Engineer: The target is the prephenate dehydratase domain from Mycobacterium sp.: RIAYLGPQGTFTESALLQMISGAMVPGGDADDTAVTPVPTDSTPAGLEAVRSGAADYACVPIENSIEGSVLPTLDSLAVGAPLQIFAELTLAVSFSIVVRPDHDGDVGTVAAFPVAAAQVRRWLAEHLPAAQLVPAHSNAAAAADVAGGRADAGISTALAAERYGLRSLAAGVVDEPNARTRFVLVGR

The starting nanobody is: EVQLVESGGGLVQPGRSLTLSCAASGFTISRNYMGWYRQAPGKQRELVAAIVNGFTLYADSVKGRFTISRDNAKNSIYLQMNSLRPEDTALYYCAAELNFDEDIYWGQGTQVTVSS

A model of the two together, with the target as the first chain:
């Protein structure tokens, strides 16, 4: 069992899936049927699940290009029973601009989590200057809003777009191409 | 430890103004996502306003009435709420995200009640 910060469709889940497919998980194989991802509400909850034995490993972010170190992760690792890092993976942070597969016509609304909107601001100004941004609770929620018809387009992850069956108008979009997050697999 | 402490809530008449404050500790707010959310009884928590490195985003229901701001020297954010309406009544939460993956840290909330 591997804890990760949920919900499904996040960059953390994408990192975990890549670690699984790359055989980076001790005692597992590239077949994801041997690994049970378990979403948690926070990074400290994921690490506590490892310490308590409710999970074997946790996939957590440890460094990103905005702040450097992810202080809540470092604080959680420094407190309590010792944990070890078993794997590391760095993801480039980029977004997909998604629509329903049958969408035909103009884009009047774009659902986005505020961080995502900030990271694709130049792309939106260039390609969808008249579109109105509508806040979403997460990148996955932005995709759900598009799928449910509450918005014409959304700014989301490729993983979330796939899960909701959405079509990409653009992929790999980010104003700052150096946006990165480093993830670690942590265990006892 | 990441900690967010809200203040400034209270009972106010419609049409009046209120300023909420949120003091952050355990991290530096200067380049991180900070936001205000609210939760009315029986409803899900919703984004009210957000600020990321100078970029701001507002819910449609508060545009033109609410302003989010940041004071890096005090490691705090604020929400100026003007022209308050009864439908603005809610528990208001300060929030922070320290990575791109929506790992949101919450304060305890401060109650705003707008009543005629």
């Amino acid at each position: 069992r591997i804890a990760y910060l949920g919900p499904q469709g996040t960059f953390t889940e994408s990192a975990l899936l890549q670690m699984i497919s790359g055989a980076m998980v001790p005692g597992g194989d590239a077949d994801d049927t041997a690994v049970t991802p378990v979403p948690t509400d926070s990074t400290p909850a994921g690490l506590e699940a490892v310490r308590s034995g409710a999970a074997d490993y946790a996939c957590v972010p440890i460094e990103n290009s905005i702040e450097g170190s992810v202080l809540p992760t470092l604080d959680s690792l420094a407190v309590g029973a010792p944990l070890q890092i078993f794997a590391e993976l760095t993801l480039a942070v980029s977004f997909s601009i998604v629509v329903r597969p049958d969408h035909d016509g103009d884009v009047g609304t774009v659902a986005a989590f505020p961080v995502a909107a900030a990271q694709v601001r130049r792309w939106l100004a260039e390609h969808l200057p008249a579109a109105q941004l509508v806040p979403a609770h997460s990148n996955a929620a932005a995709a759900a809003d598009v799928a449910g018809g509450r918005a014409d387009a959304g700014i989301s992850t490729a993983l979330a777009a796939e899960r909701y069956g959405l079509r990409s108008l653009a992929a790999g979009v980010v104003d700052e191409p150096n946006a990165r997050t480093r993830f670690v697999l942590v265990g006892r | 430890e990441v900690q967010l402490v809200e203040s400034g809530g209270g009972l106010v008449q419609p049409g009046r103004s209120l300023t909420l404050s949120c003091a952050a500790s355990g991290f530096t707010i200067s380049r991180n996502y900070m936001g205000w959310y609210r939760q009315a009884p029986g409803k899900q928590r919703e984004l009210v306003a957000a600020i990321v490195n100078g970029f701001t985003l507002y819910a449609d229901s508060v545009k033109g009435r609410f302003t989010i701001s940041r004071d890096n020297a005090k490691n705090s954010i604020y929400l100026q709420m003007n022209s308050l309406r009864p439908e603005d009544t809610a528990l208001y939460y300060c929030a922070a995200e320290l990575n791109f993956d929506e790992d949101i840290y919450w304060g305890q909330g401060t109650q705003v009640t707008v009543s005629s």

Where do they meet?

Analyst: The binder's CDR3 reaches among target Phe11, Asn64, Pro72 and Asn139, while CDR2 and nearby framework cover target Pro114, Ala118 and Leu133. Numbering is sequential along each chain, not an antibody scheme. All structures and binding changes here are computed predictions, not observations.

Engineer: The first round tries F100S in CDR3. What happens?

Analyst: It scores level with the parent, meaning the best design so far, and is not kept. Binder Phe100 lies against target Phe11, Val93 and Val115, among others. Serine instead hydrogen-bonds to target Asn64 and Thr181, which may offset the lost packing.

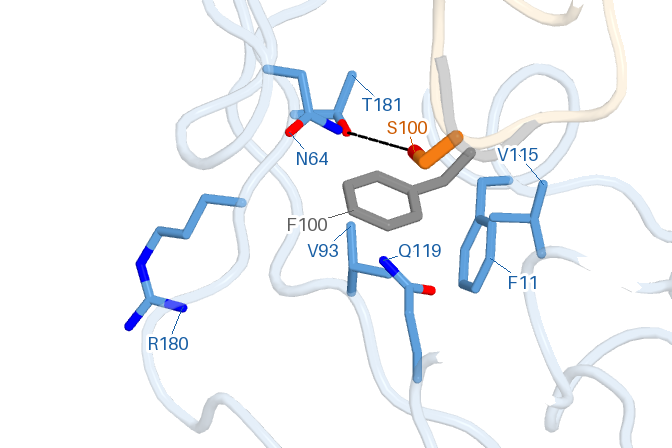
F100S near target Phe11, Asn64, Val93 and Thr181, with the old side chain gray, the new one orange and target residues blue. Throughout, dashed lines are the polar contacts of just the one model drawn; the text goes by what most predictions agree on, which may be fewer bonds.

Engineer: What about N99L with Y105L, both in CDR3?

Analyst: Predicted binding is about the same, so the parent stays. Asn99 only grazes the target, whereas Leu99 rests against its Pro61, Asn64, Val70 and Thr181. Leu105, however, gives up the tyrosine's contact with target Pro72, so gain and loss may cancel.

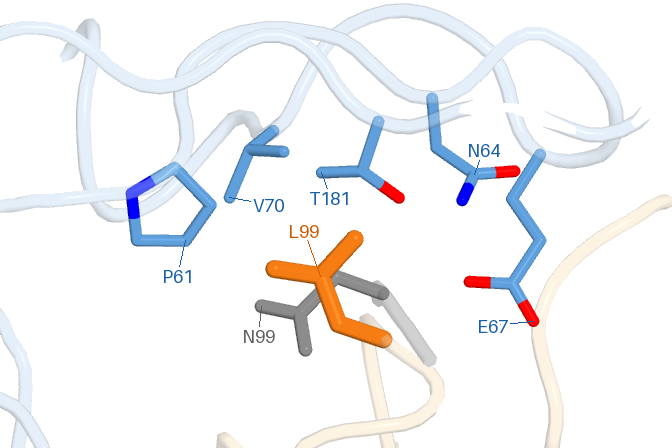
N99L among target Pro61, Asn64, Val70 and Thr181.

Engineer: And L98F, in the same loop?

Analyst: The modelled interface improves, and this becomes the parent. Phe98 keeps the backbone hydrogen bond to target Asn64 and the contact with Pro72, and adds Leu71. The broader ring probably covers this nonpolar patch more fully.

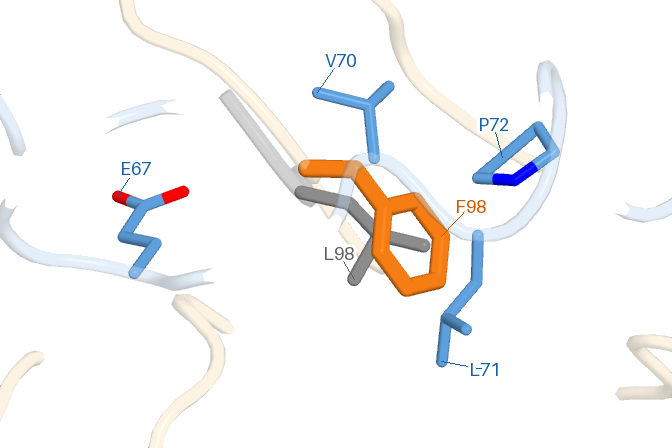
L98F beside target Val70, Leu71 and Pro72.

Engineer: How does N99T fare next door?

Analyst: It ties with the parent and is set aside. Threonine retains the contact with target Pro61 and adds Val70, but binder Arg31 loses its hydrogen bond to the backbone of target Ile66.

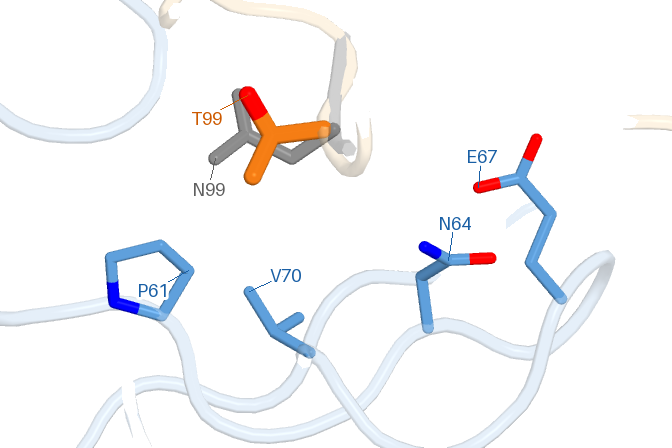
N99T near target Pro61 and Val70.

Engineer: Suppose N99T comes with L57M in CDR2?

Analyst: The pair scores slightly above the parent, and both mutations carry forward. Thr99 again reaches target Val70, while Met57 touches target Pro114, Leu133 and Pro135 just as leucine does. Since N99T alone is neutral, methionine or the combination seems responsible, though the contacts do not show why.

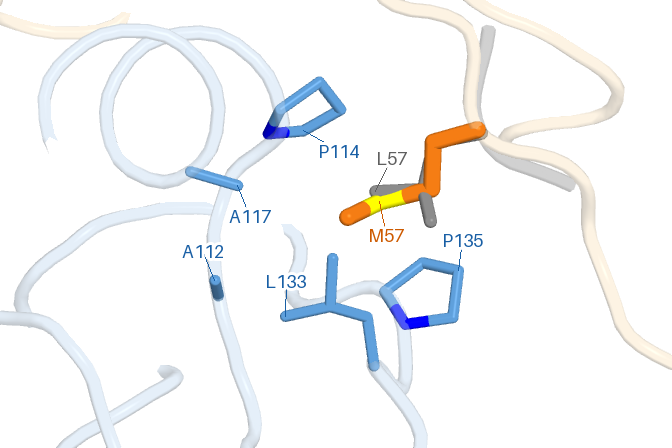
L57M beside target Pro114, Leu133 and Pro135.

Engineer: What does E102G do in CDR3?

Analyst: Predicted binding hardly moves, and the parent stands. Glycine gives up the glutamate's hydrogen bonds to target Asn139 and its packing against Phe113 and Ser138. Burying a carboxylate costs it water, so those bonds may bring little net benefit.

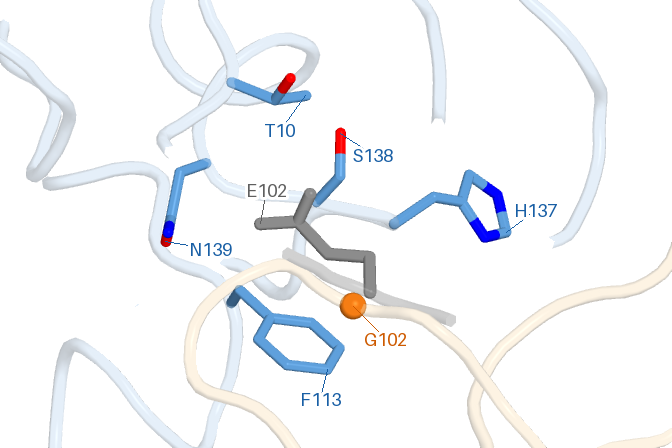
E102G near target Phe113, Ser138 and Asn139.

Engineer: And E102G together with V52D in CDR2?

Analyst: Predicted binding is weaker, so the pair is dropped. Val52 touches target Val115 and Ala118, but aspartate keeps only Ala118. With E102G neutral alone, the likely cost is a charge placed against a nonpolar stretch of helix.

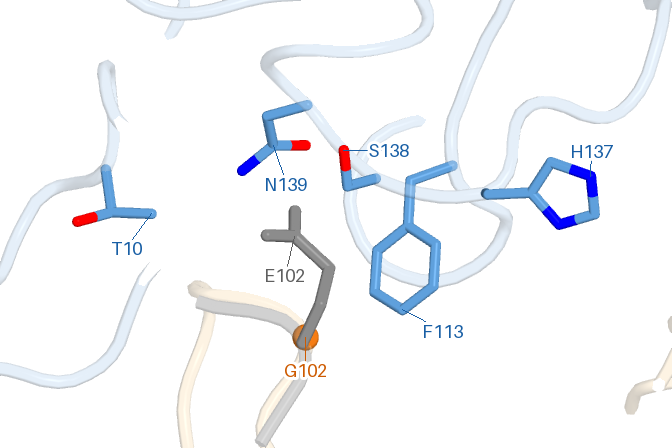
E102G with target Phe113, His137 and Asn139.

Engineer: What if E102G is paired with Y33V in CDR1?

Analyst: That scores above the parent and replaces it. Tyr33 spans target Phe113, Pro114 and Val115, whereas valine touches only Val115, and binder Glu97 gains a hydrogen bond to that residue's backbone. Gly102 merely brushes target Phe113. The difference from E102G alone points to Y33V, perhaps because a smaller side chain lets its neighbours settle.

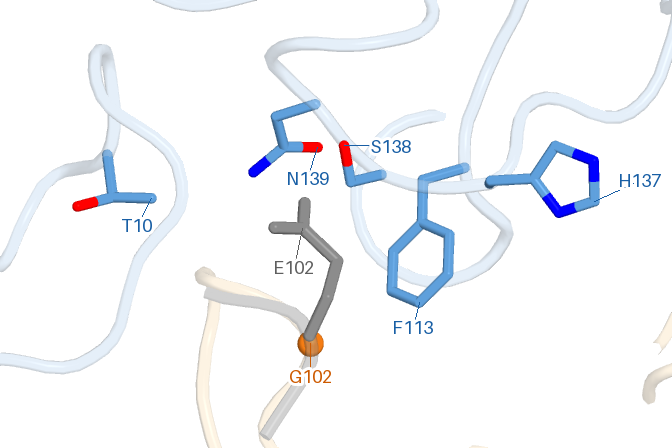
E102G alongside target Thr10, Phe113 and Asn139.

Engineer: The next round combines F55R in CDR2 with E97L in CDR3. What comes of it?

Analyst: The modelled interface deteriorates sharply, and neither is kept. Phe55 lies across target Ala117, Ala118, Arg121 and Leu133. Arginine retains only Arg121, bringing two positive charges together. Leu97 trades the hydrogen bond to target Val115 for packing against it. Repulsion and lost coverage at position 55 are plausible causes, but neither mutation is tested alone.

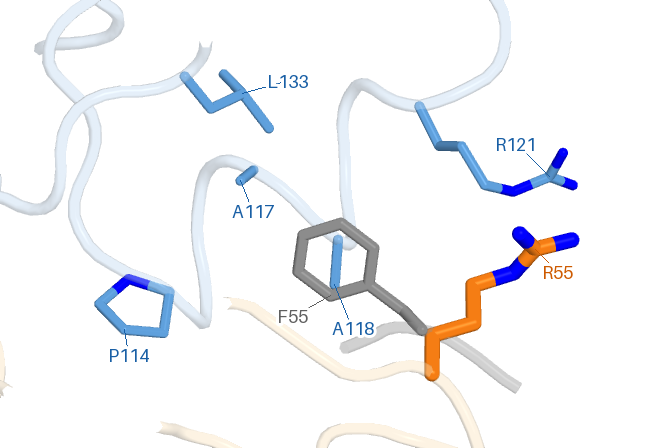
F55R near target Ala117, Ala118, Arg121 and Leu133.

Engineer: How about F100V and G102Y, within CDR3?

Analyst: This scores far below the parent and is discarded. Val100 keeps target Phe11 and Val93 and adds Val115, but loses Asn64, Ile66, Gln119 and Ala179. Tyr102 puts a ring against target Phe113, His137 and Ser138, where glycine takes almost no room. The loop may accommodate that bulk poorly, though the two effects cannot be separated.

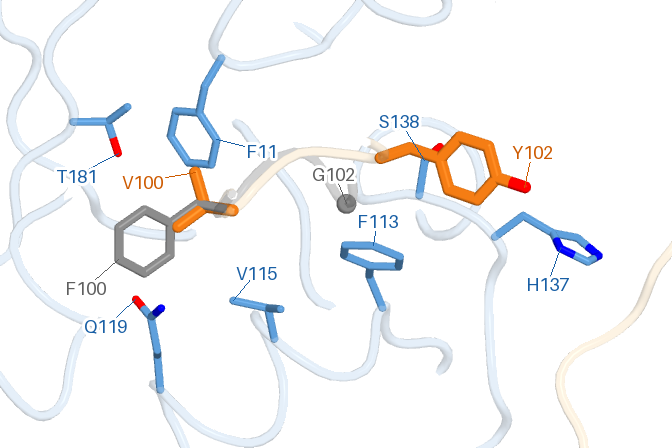
F100V and G102Y among target Phe11, Phe113, Val115 and His137.

Engineer: And T99S with F100I?

Analyst: Predicted binding is stronger, giving a new parent. Ser99 preserves the contacts with target Pro61 and Val70 and adds a backbone hydrogen bond to Glu67. Ile100 sheds the same contacts as valine, but reaches target Phe95 as well as Phe11, Val93 and Val115. It may fit that hydrophobic cluster well, although the credit belongs to the pair.

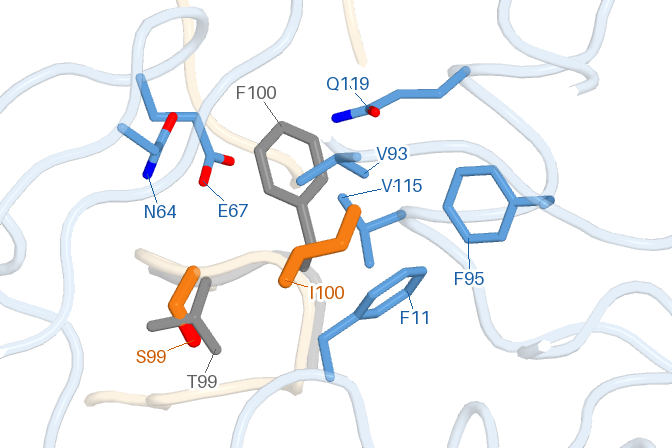
T99S and F100I near target Phe11, Glu67, Val93 and Phe95.

Engineer: Back in CDR2, what does M57V give?

Analyst: It scores below the parent, so methionine stays. In this parent Met57 touches target Ala112, Pro114, Leu133 and Pro135. Valine holds only Pro135, and is probably too short to span the patch as leucine and methionine do.

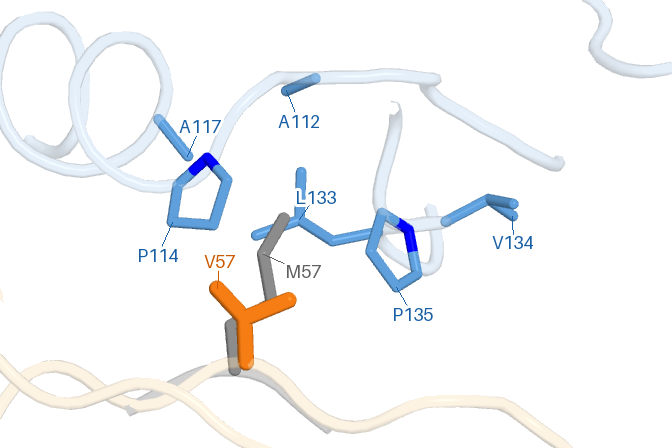
M57V beside target Ala112, Pro114, Leu133 and Pro135.

Engineer: What about F98Y in CDR3?

Analyst: Predicted binding is much weaker, and Phe98 remains. Tyrosine keeps the backbone bond to target Asn64 and touches Leu71 and Pro72, but loses Val70. Binder Arg31 also lets go of target Ile66 and Glu67. The added hydroxyl may be unwelcome on this nonpolar patch, though the contacts only partly explain so large a drop.

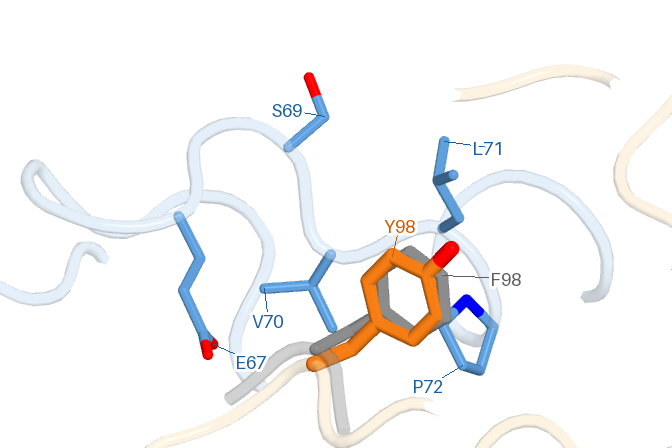
F98Y near target Val70, Leu71 and Pro72.

Engineer: And E97Y, one position earlier?

Analyst: The modelled interface improves, and the mutation is kept. Glu97 touches only target Phe113 in this parent, while tyrosine covers Phe113, Pro114 and Val115. A ring likely suits that surface better than a charge.

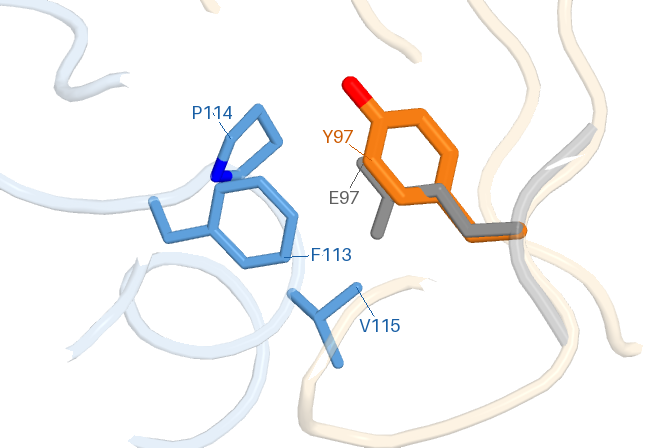
E97Y beside target Phe113, Pro114 and Val115.

Engineer: Which design is best overall?

Analyst: That one, which scores far above the start and has a confidently predicted interface. It carries Y33V, L57M, E97Y, L98F, N99S, F100I and E102G: EVQLVESGGGLVQPGRSLTLSCAASGFTISRNVMGWYRQAPGKQRELVAAIVNGFTMYADSVKGRFTISRDNAKNSIYLQMNSLRPEDTALYYCAAYFSIDGDIYWGQGTQVTVSS

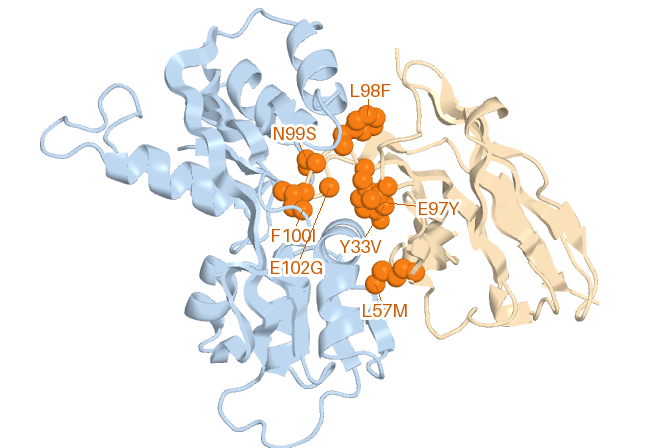
The final complex, with the target pale blue, the binder pale orange and side chains that differ from the start as orange spheres.

Engineer: So what does this target want from a binder?

Analyst: The predictions favor largely nonpolar side chains sized to each patch. In CDR3, that means Tyr97 over target Phe113 to Val115, Phe98 over target Val70 to Pro72, and Ile100, paired with Ser99, against target Phe11 and Phe95. In CDR2, they favor keeping Phe55 and a long side chain such as Met57 near target Pro114. Small residues do well together at binder positions 33 and 102. Binder Asp60, Asp101 and Asp103 supply hydrogen bonds, though no round tests them.

The predictions disfavor a hydroxyl on the ring at 98, a short side chain at 57 and probably a negative charge at 52. Arginine at 55 and tyrosine at 102 are also suspect, but only on the evidence of paired mutations.